User: My target is a spherulation-specific family 4 protein from Streptomyces, possibly one domain of it. How does the starting minibinder sit on it?

Target: MSLLVPLYIHPAEDPAAWRLLTSATGLLYGVVLNPGDGPGRSSDPAFVSAACALREAGTRVLGYVDLAYGERPGTDVRDDLDRHREWYGTDGCFLDRAPADAGELRRCRRLVRAARR

Starting design: MYDIVEFNYDEKTGKATLELPSSSSSKDKVVLVNLDSKTLSREEILEILEEALEAAKKSQEGEKPKLRARKGAIIVELE

Computed backbone of the complex, before any changes:
């Protein structure tokens, strides 16, 4: 058993929890970063440092992206994915509010895969 | 590889779904531990995280993991 942990608190506000994640090598599938409803509007040095520490420990770092059940414009989703990768070096993404409809879900998956090309 | 994880929580049914890119092929058991400071105190976050990490550690040592649902946290076990 391994854990996937979305930890929605700023590293400066709860450094103990983030240090515990960083030291939990081998127990984590990954950690989900959500600096500000996704990657946020600008790079946050605290999250850069937290992401770096996690990646150096060998832990997957996933970027949070809201799909709003397919209602978000594809360009906004792509921007979120690009910012996560550029600012935090994410190894993947955590897609929240994925559509229940299989056709819409396949469309979202194609969008995300194309953004990673 | 780039991992795409999909999550959905339906408040009307109380049902959560988590889809992993290789869930069936790897046979790995992944437990989602969603920790949000909007619903949890810092003390609760640390307590839940410590319990989950201990359960994961014991599971890798061959014991059956035991995680309890916690108010304000979403814990989803996958098979």
């Amino acid at each position: 058993m391994s854990l996937l942990v979305p930890l929605y608190i700023h590293p400066a506000e709860d450094p103990a929890a983030w240090r515990l994640l960083t030291s939990a090598t081998g127990l984590l599938y990954g950690v989900v970063l959500n600096p500000g409803d996704g990657p946020g509007r600008s790079s946050d040095p605290a999250f850069v440092s937290a992401a770096c520490a996690l990646r150096e420990a060998g832990t997957r770092v996933l970027g949070y992206v809201d799909l709003a059940y397919g209602e978000r414009p594809g360009t906004d989703v792509r921007d979120d994915l690009d910012r996560h990768r550029e600012w935090y070096g994410t190894d993947g993404c955590f897609l929240d509010r994925a559509p229940a409809d299989a056709g819409e879900l396949r469309r979202c998956r194609r969008l995300v895969r194309a953004a990673r090309r | 590889m780039y991992d795409i994880v999909e999550f959905n929580y339906d408040e009307k049914t109380g049902k959560a779904t988590l889809e992993l890119p290789s869930s069936s092929s790897s046979k790995d058991k992944v437990v989602l531990v969603n920790l949000d400071s909007k619903t949890l105190s810092r003390e609760e976050i640390l307590e839940i995280l410590e319990e989950a990490l201990e359960a994961a550690k014991k599971s890798q040592e061959g014991e059956k993991p035991k995680l309890r649902a916690r108010k304000g946290a979403i814990i989803v076990e996958l098979e």

Model: The binder pairs two strands with the target's: residues 3 to 7 run along target Asp91 to Ala98, and residues 29 to 37 along target Ser2 to Tyr8. Its helix covers a greasy patch including target Leu3, Leu20 and Leu27. All structures and outcomes here are computed, and none has been confirmed by experiment.

User: Binder Leu32 rests against target Leu4, Pro6 and Phe94. How would you rate Leu32 to Val?

Model: Neutral for predicted binding, most likely. Valine keeps target Leu4 and Pro6 but loses Phe94, a contact that seems dispensable here. The starting design remains the baseline.

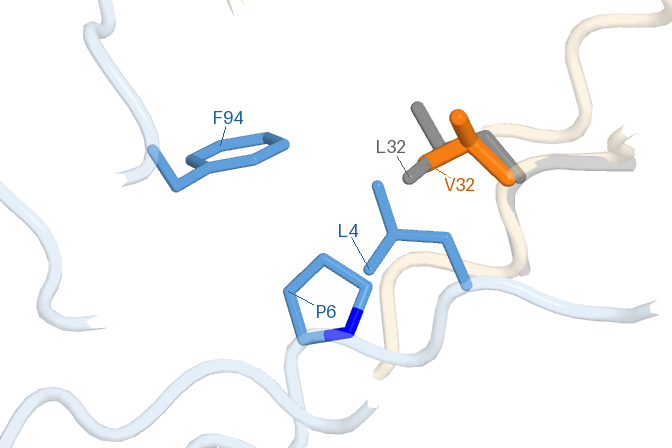
Leu32 to Val near target Leu4, Pro6 and Phe94, with the old side chain gray, the new one orange and target residues blue. Only one of the repeated predictions is pictured each time, with dashes for its possible hydrogen bonds; the text follows the consensus of the predictions, so the two can differ.

User: Binder Asn34, in the same strand, touches target Pro6. Does Asn34 to Pro weaken binding?

Model: No, predicted binding looks unaffected. Proline still meets target Pro6, so the amide side chain appears unnecessary. The baseline stays.

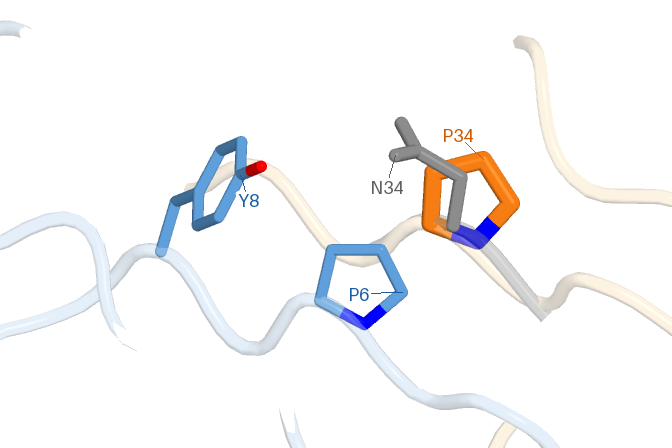
Asn34 to Pro beside target Pro6 and Tyr8.

User: And Asn34 to Ser, at that same contact: is it a poorer binder than the baseline?

Model: No, it is predicted to be better, and becomes the baseline. Serine keeps target Pro6. Elsewhere, binder Asn8 gains target Arg97, while binder Gln60 and Pro65 lose target Met1. A smaller side chain may let the strands settle together, though the contacts give no clear explanation.

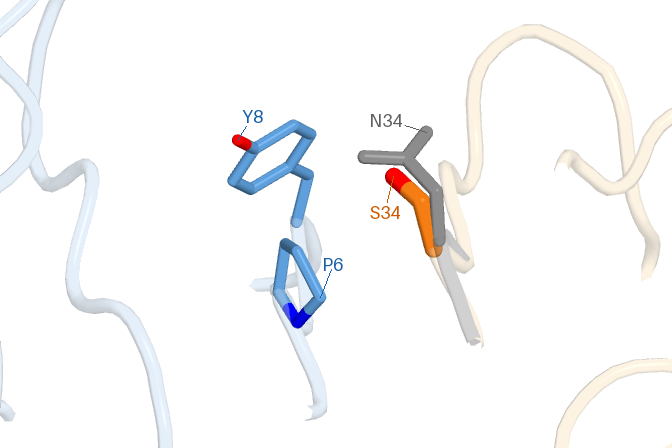
Asn34 to Ser beside target Pro6 and Tyr8.

User: Binder Leu35 touches target Leu7 and makes backbone hydrogen bonds with Pro6 and Tyr8; binder Ile45 touches target Ile9. Is Leu35 to Ala with Ile45 to Lys at least as good as the baseline?

Model: No, the prediction falls short, and both are dropped. Alanine only grazes target Tyr8, and the backbone bonds from binder positions 35 and 37 disappear. Lysine keeps target Ile9 and bonds to Tyr8's backbone. The strand pairing probably frays, but either substitution could be responsible.

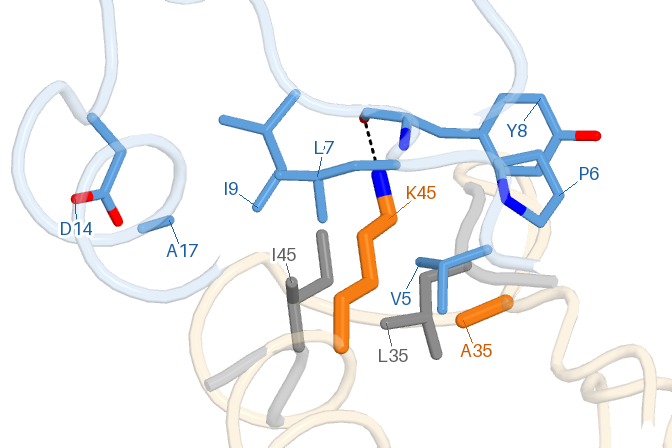
Leu35 to Ala and Ile45 to Lys near target Pro6, Leu7, Tyr8 and Ile9.

User: Binder Asn8 touches target Arg97 and bonds to Ala98's backbone; binder Lys29 touches target Met1 and pairs with Ser2. Which binds more tightly, the baseline or Asn8 to Asp with Lys29 to Asp?

Model: The variant, by prediction, so both substitutions join the baseline. Asp8 hydrogen-bonds to target Tyr69 and lies against Arg97, whose positive charge may offset the nearby, negative target Asp96. Asp29 keeps only the backbone pairing. The new bond could explain the gain, but neither substitution is tested alone.

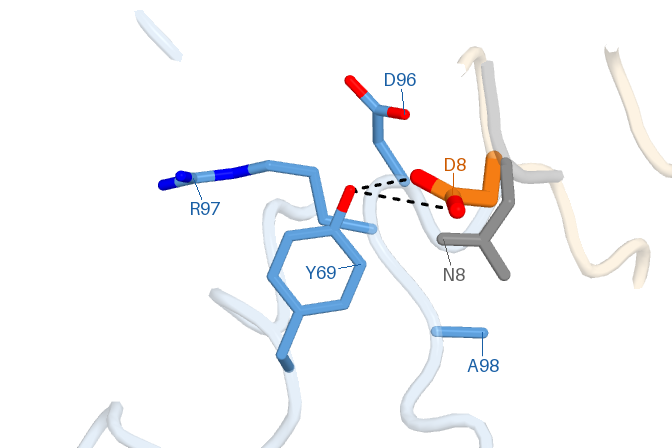
Asn8 to Asp among target Tyr69, Asp96, Arg97 and Ala98.

User: Binder Leu46, on the helix, touches target Ala16. Would Leu46 to Ile compromise the hold?

Model: Unlikely; the modelled hold stays about the same, and the baseline stands. Isoleucine meets target Asp14 and Ala17 instead, apparently trading one modest contact for others.

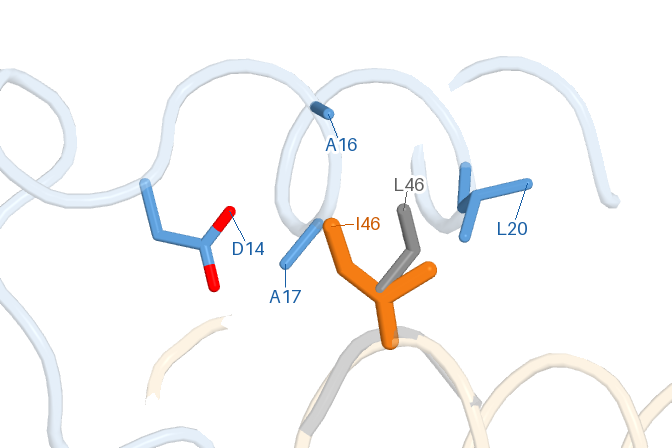
Leu46 to Ile near target Asp14, Ala16 and Ala17.

User: Binder Asp8 contacts target Tyr69 and Arg97, and binder Ala56 sits against target Leu3 and Leu27. Rate Asp8 to Ile with Ala56 to Ile.

Model: Very harmful to predicted binding, so neither is kept. Ile8 gives up both partners for target Ala100. Ile56 adds target Met1 and Ser2, while binder Ser59 loses its bond to Met1. Lost polar contacts, crowding under the helix, or both may be to blame.

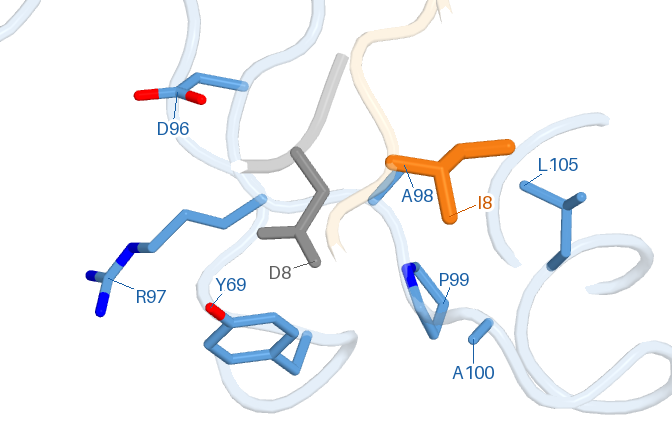
Asp8 to Ile near target Tyr69, Arg97 and Ala100.

User: Binder Arg42, on the helix, lies against target Ile9, Glu13 and Asp14. Does Arg42 to Lys weaken binding?

Model: No, computed binding is about equal, so Arg42 stays. Lysine touches target Ile9 and Asp14 and bonds to Glu13's backbone. Either long, positive side chain seems to suit this acidic loop.

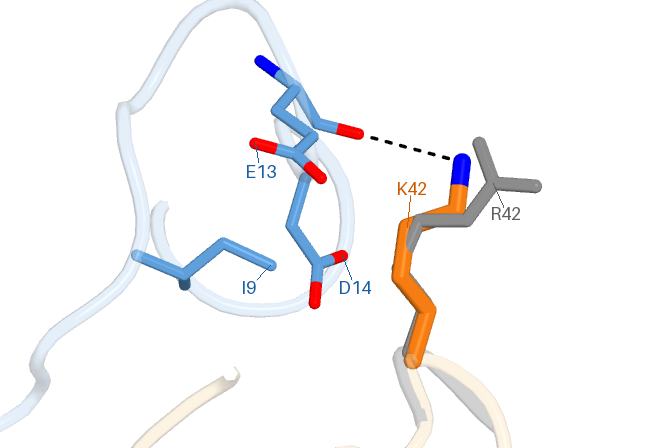
Arg42 to Lys beside target Ile9, Glu13 and Asp14.

User: Back to binder Asp8, by target Tyr69 and Arg97, and binder Ala56, by target Leu3 and Leu27. Is Asp8 to Gln with Ala56 to Met a poorer binder?

Model: Yes, it is predicted to be poorer, and the baseline holds. Gln8 only brushes target Ala98 and Ala100, while Met56 adds target Met1 and Ser2. Again the Tyr69 bond goes as position 56 grows, so the two possible causes remain tangled.

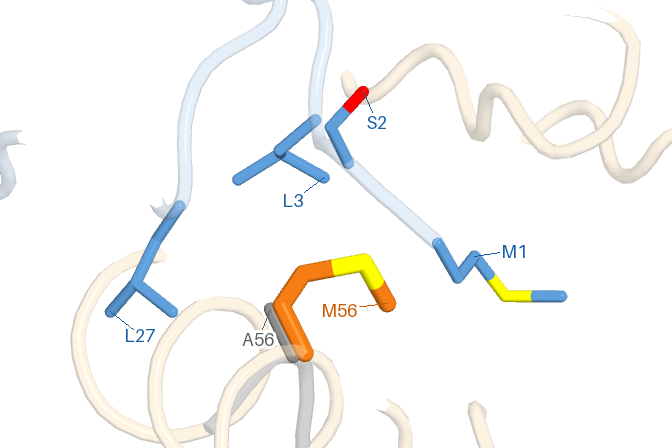
Ala56 to Met near target Met1, Ser2, Leu3 and Leu27.

User: Binder Arg68, in a loop, has no lasting target contact. I need something at least as good as the baseline; does Arg68 to Lys clear that bar?

Model: Yes, it matches the baseline in prediction, without replacing it. Lysine also stays clear of the target, which probably explains the tie.

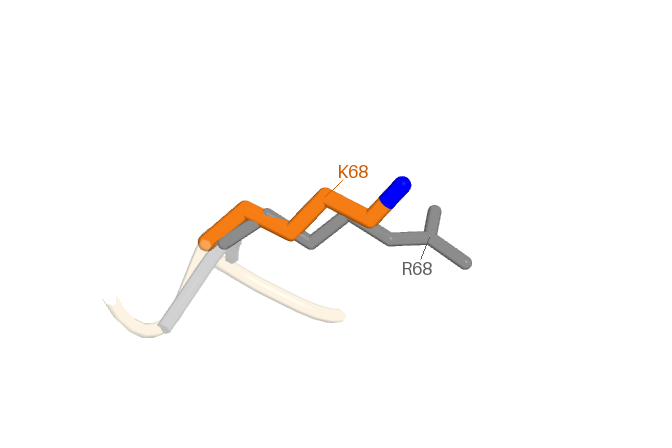
Arg68 to Lys, with no target residue close enough to draw.

User: Binder Pro65 grazes target Met1, and binder Arg42 meets target Ile9, Glu13 and Asp14. Which binds more tightly, the baseline or Arg42 to Lys with Pro65 to Val?

Model: Neither; the predictions look equivalent, and the baseline stays. Lysine here keeps only target Asp14, and valine still just skims Met1. Both positions seem tolerant of these changes.

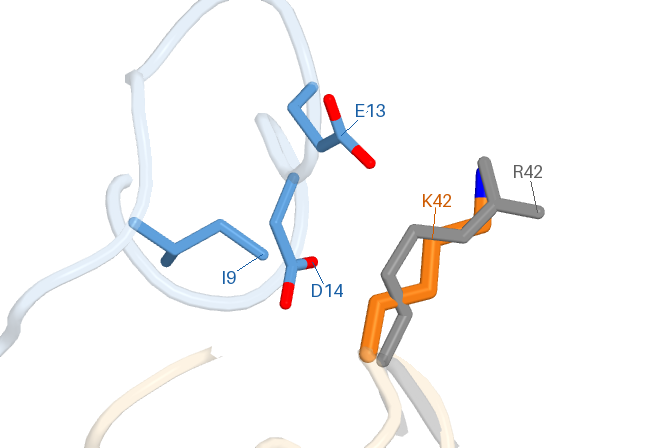
Arg42 to Lys near target Ile9, Glu13 and Asp14.

User: Binder Val31 touches target Met1 and pairs with Ser2 and Leu4; binder Leu35 touches target Leu7 and pairs with Pro6 and Tyr8. Would Val31 to Ile with Leu35 to Ala compromise the hold?

Model: Yes, the model suggests so, and both are discarded. Ile31 keeps valine's contacts. Ala35 retains its backbone bonds but loses target Leu7, and binder Leu49 shifts from target Leu20 to Leu7. Both variants carrying Ala35 fare worse, hinting that leucine's bulk matters, though it is never changed alone.

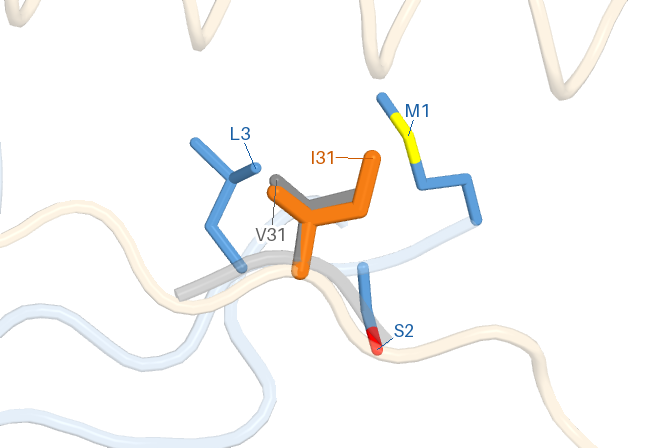
Val31 to Ile beside target Met1, Ser2 and Leu3.

User: Binder Lys57, on the helix, leans on target Leu27. How does Arg rate in its place?

Model: Most likely neutral for computed binding, leaving the baseline unchanged. Arginine also touches target Leu27, presumably through the greasy stem both side chains share.

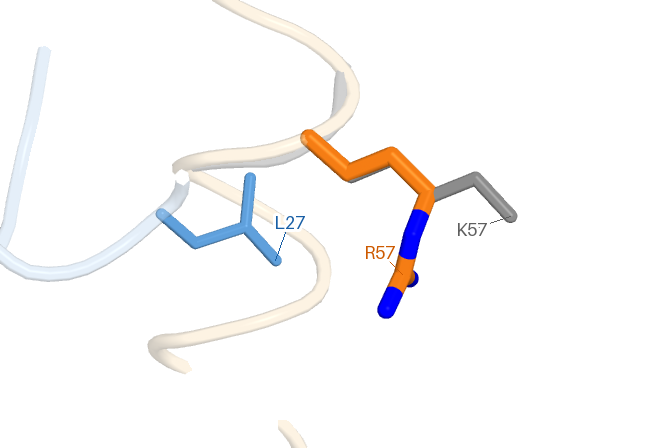
Lys57 to Arg beside target Leu27.

User: Binder Leu18, in the second strand, just brushes target Leu4. Does Leu18 to Tyr weaken binding?

Model: No, predicted binding hardly changes, and Leu18 stays. Tyrosine makes no persistent target contact, and binder Leu20 loses target Tyr29. These contacts appear peripheral.

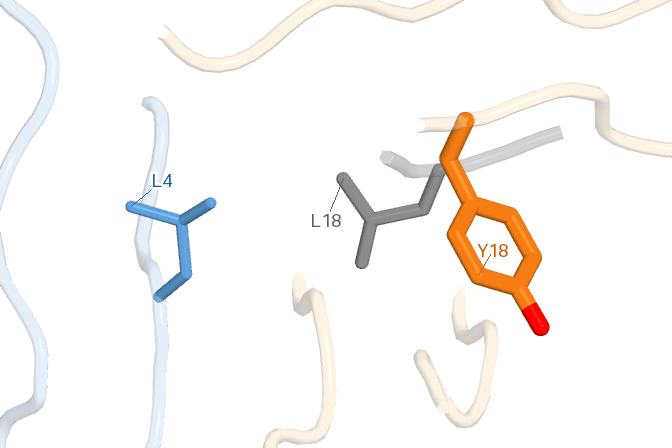
Leu18 to Tyr near target Leu4.

User: Binder Glu6, in the first strand, touches target Leu95 and forms a salt bridge with Arg109. Is Glu6 to Leu a poorer binder?

Model: No, it is predicted to be equivalent, so the baseline stands. Leucine nestles against target Leu95, Ala98 and Leu105, while binder Glu19 takes over the bridge to Arg109. Together these may make up for the lost glutamate.

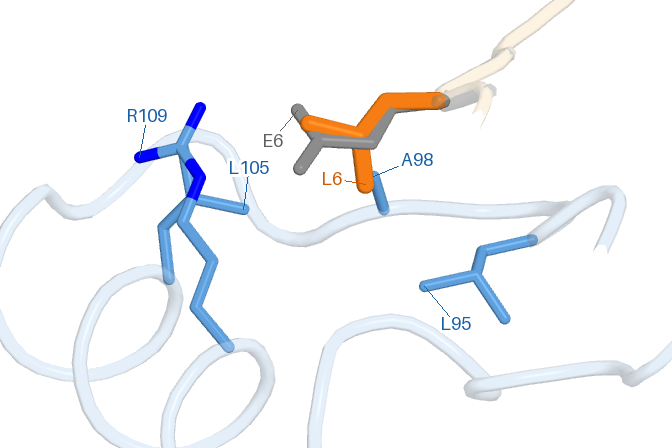
Glu6 to Leu among target Leu95, Ala98, Leu105 and Arg109.

User: Binder Ser34 sits against target Pro6. Does Ser34 to Asp at least match the baseline?

Model: No, the prediction falls far short, and Ser34 stays. Aspartate scarcely reaches target Pro6, and binder Leu35 loses both its backbone bond to Pro6 and its contact with Leu7. Since uncharged asparagine, proline and serine are all accommodated, a negative charge probably disturbs this strand pairing.

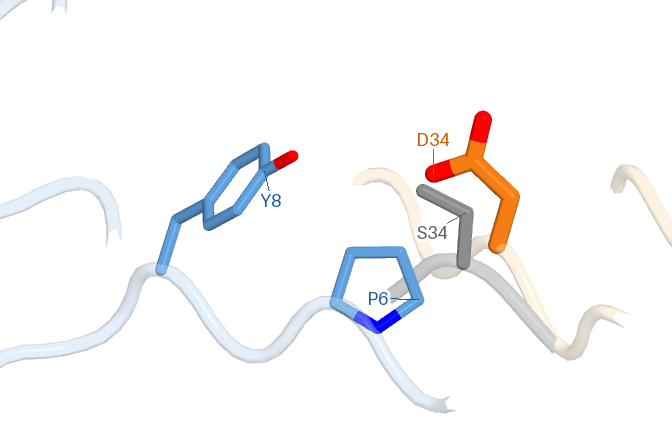
Ser34 to Asp beside target Pro6 and Tyr8.

User: Which design is best overall?

Model: The one carrying Asn8 to Asp, Lys29 to Asp and Asn34 to Ser. It is predicted to bind far better than the start, with a confidently modelled interface.

Final design: MYDIVEFDYDEKTGKATLELPSSSSSKDDVVLVSLDSKTLSREEILEILEEALEAAKKSQEGEKPKLRARKGAIIVELE

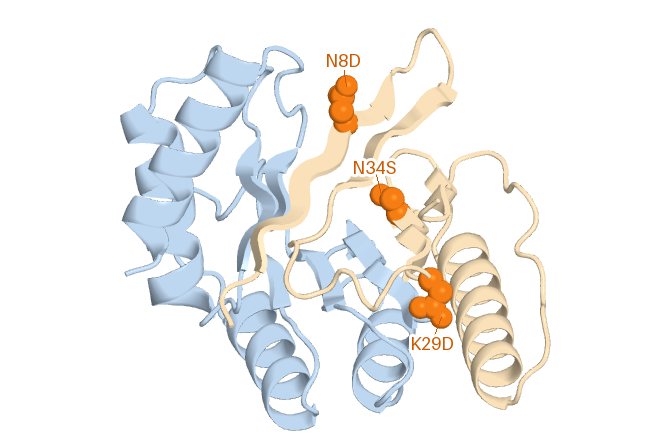
The whole final complex, target pale blue and binder pale orange, with side chains that differ from the start as orange spheres.

User: What does this target want from a binder?

Model: The predictions favor two well-paired strands, at binder positions 3 to 7 and 29 to 37, with hydrophobic Ile4, Val5 and Phe7 against the target's strand around Phe94. Binder Leu49 and Leu53 cover the target's greasy helix, although these five residues are never varied.

The clearest preference is at binder position 34: small, uncharged serine does best beside target Pro6, and aspartate should be avoided. On evidence from paired substitutions only, the predictions also favor Asp8 facing target Tyr69 and Arg97, accompanied by Asp29, with Leu35 against target Leu7 and a small Ala56.

Binder positions 6, 18, 32, 42, 46, 57, 65 and 68 tolerate the replacements tried. Be wary of shrinking Leu35, or of replacing Asp8 while enlarging Ala56.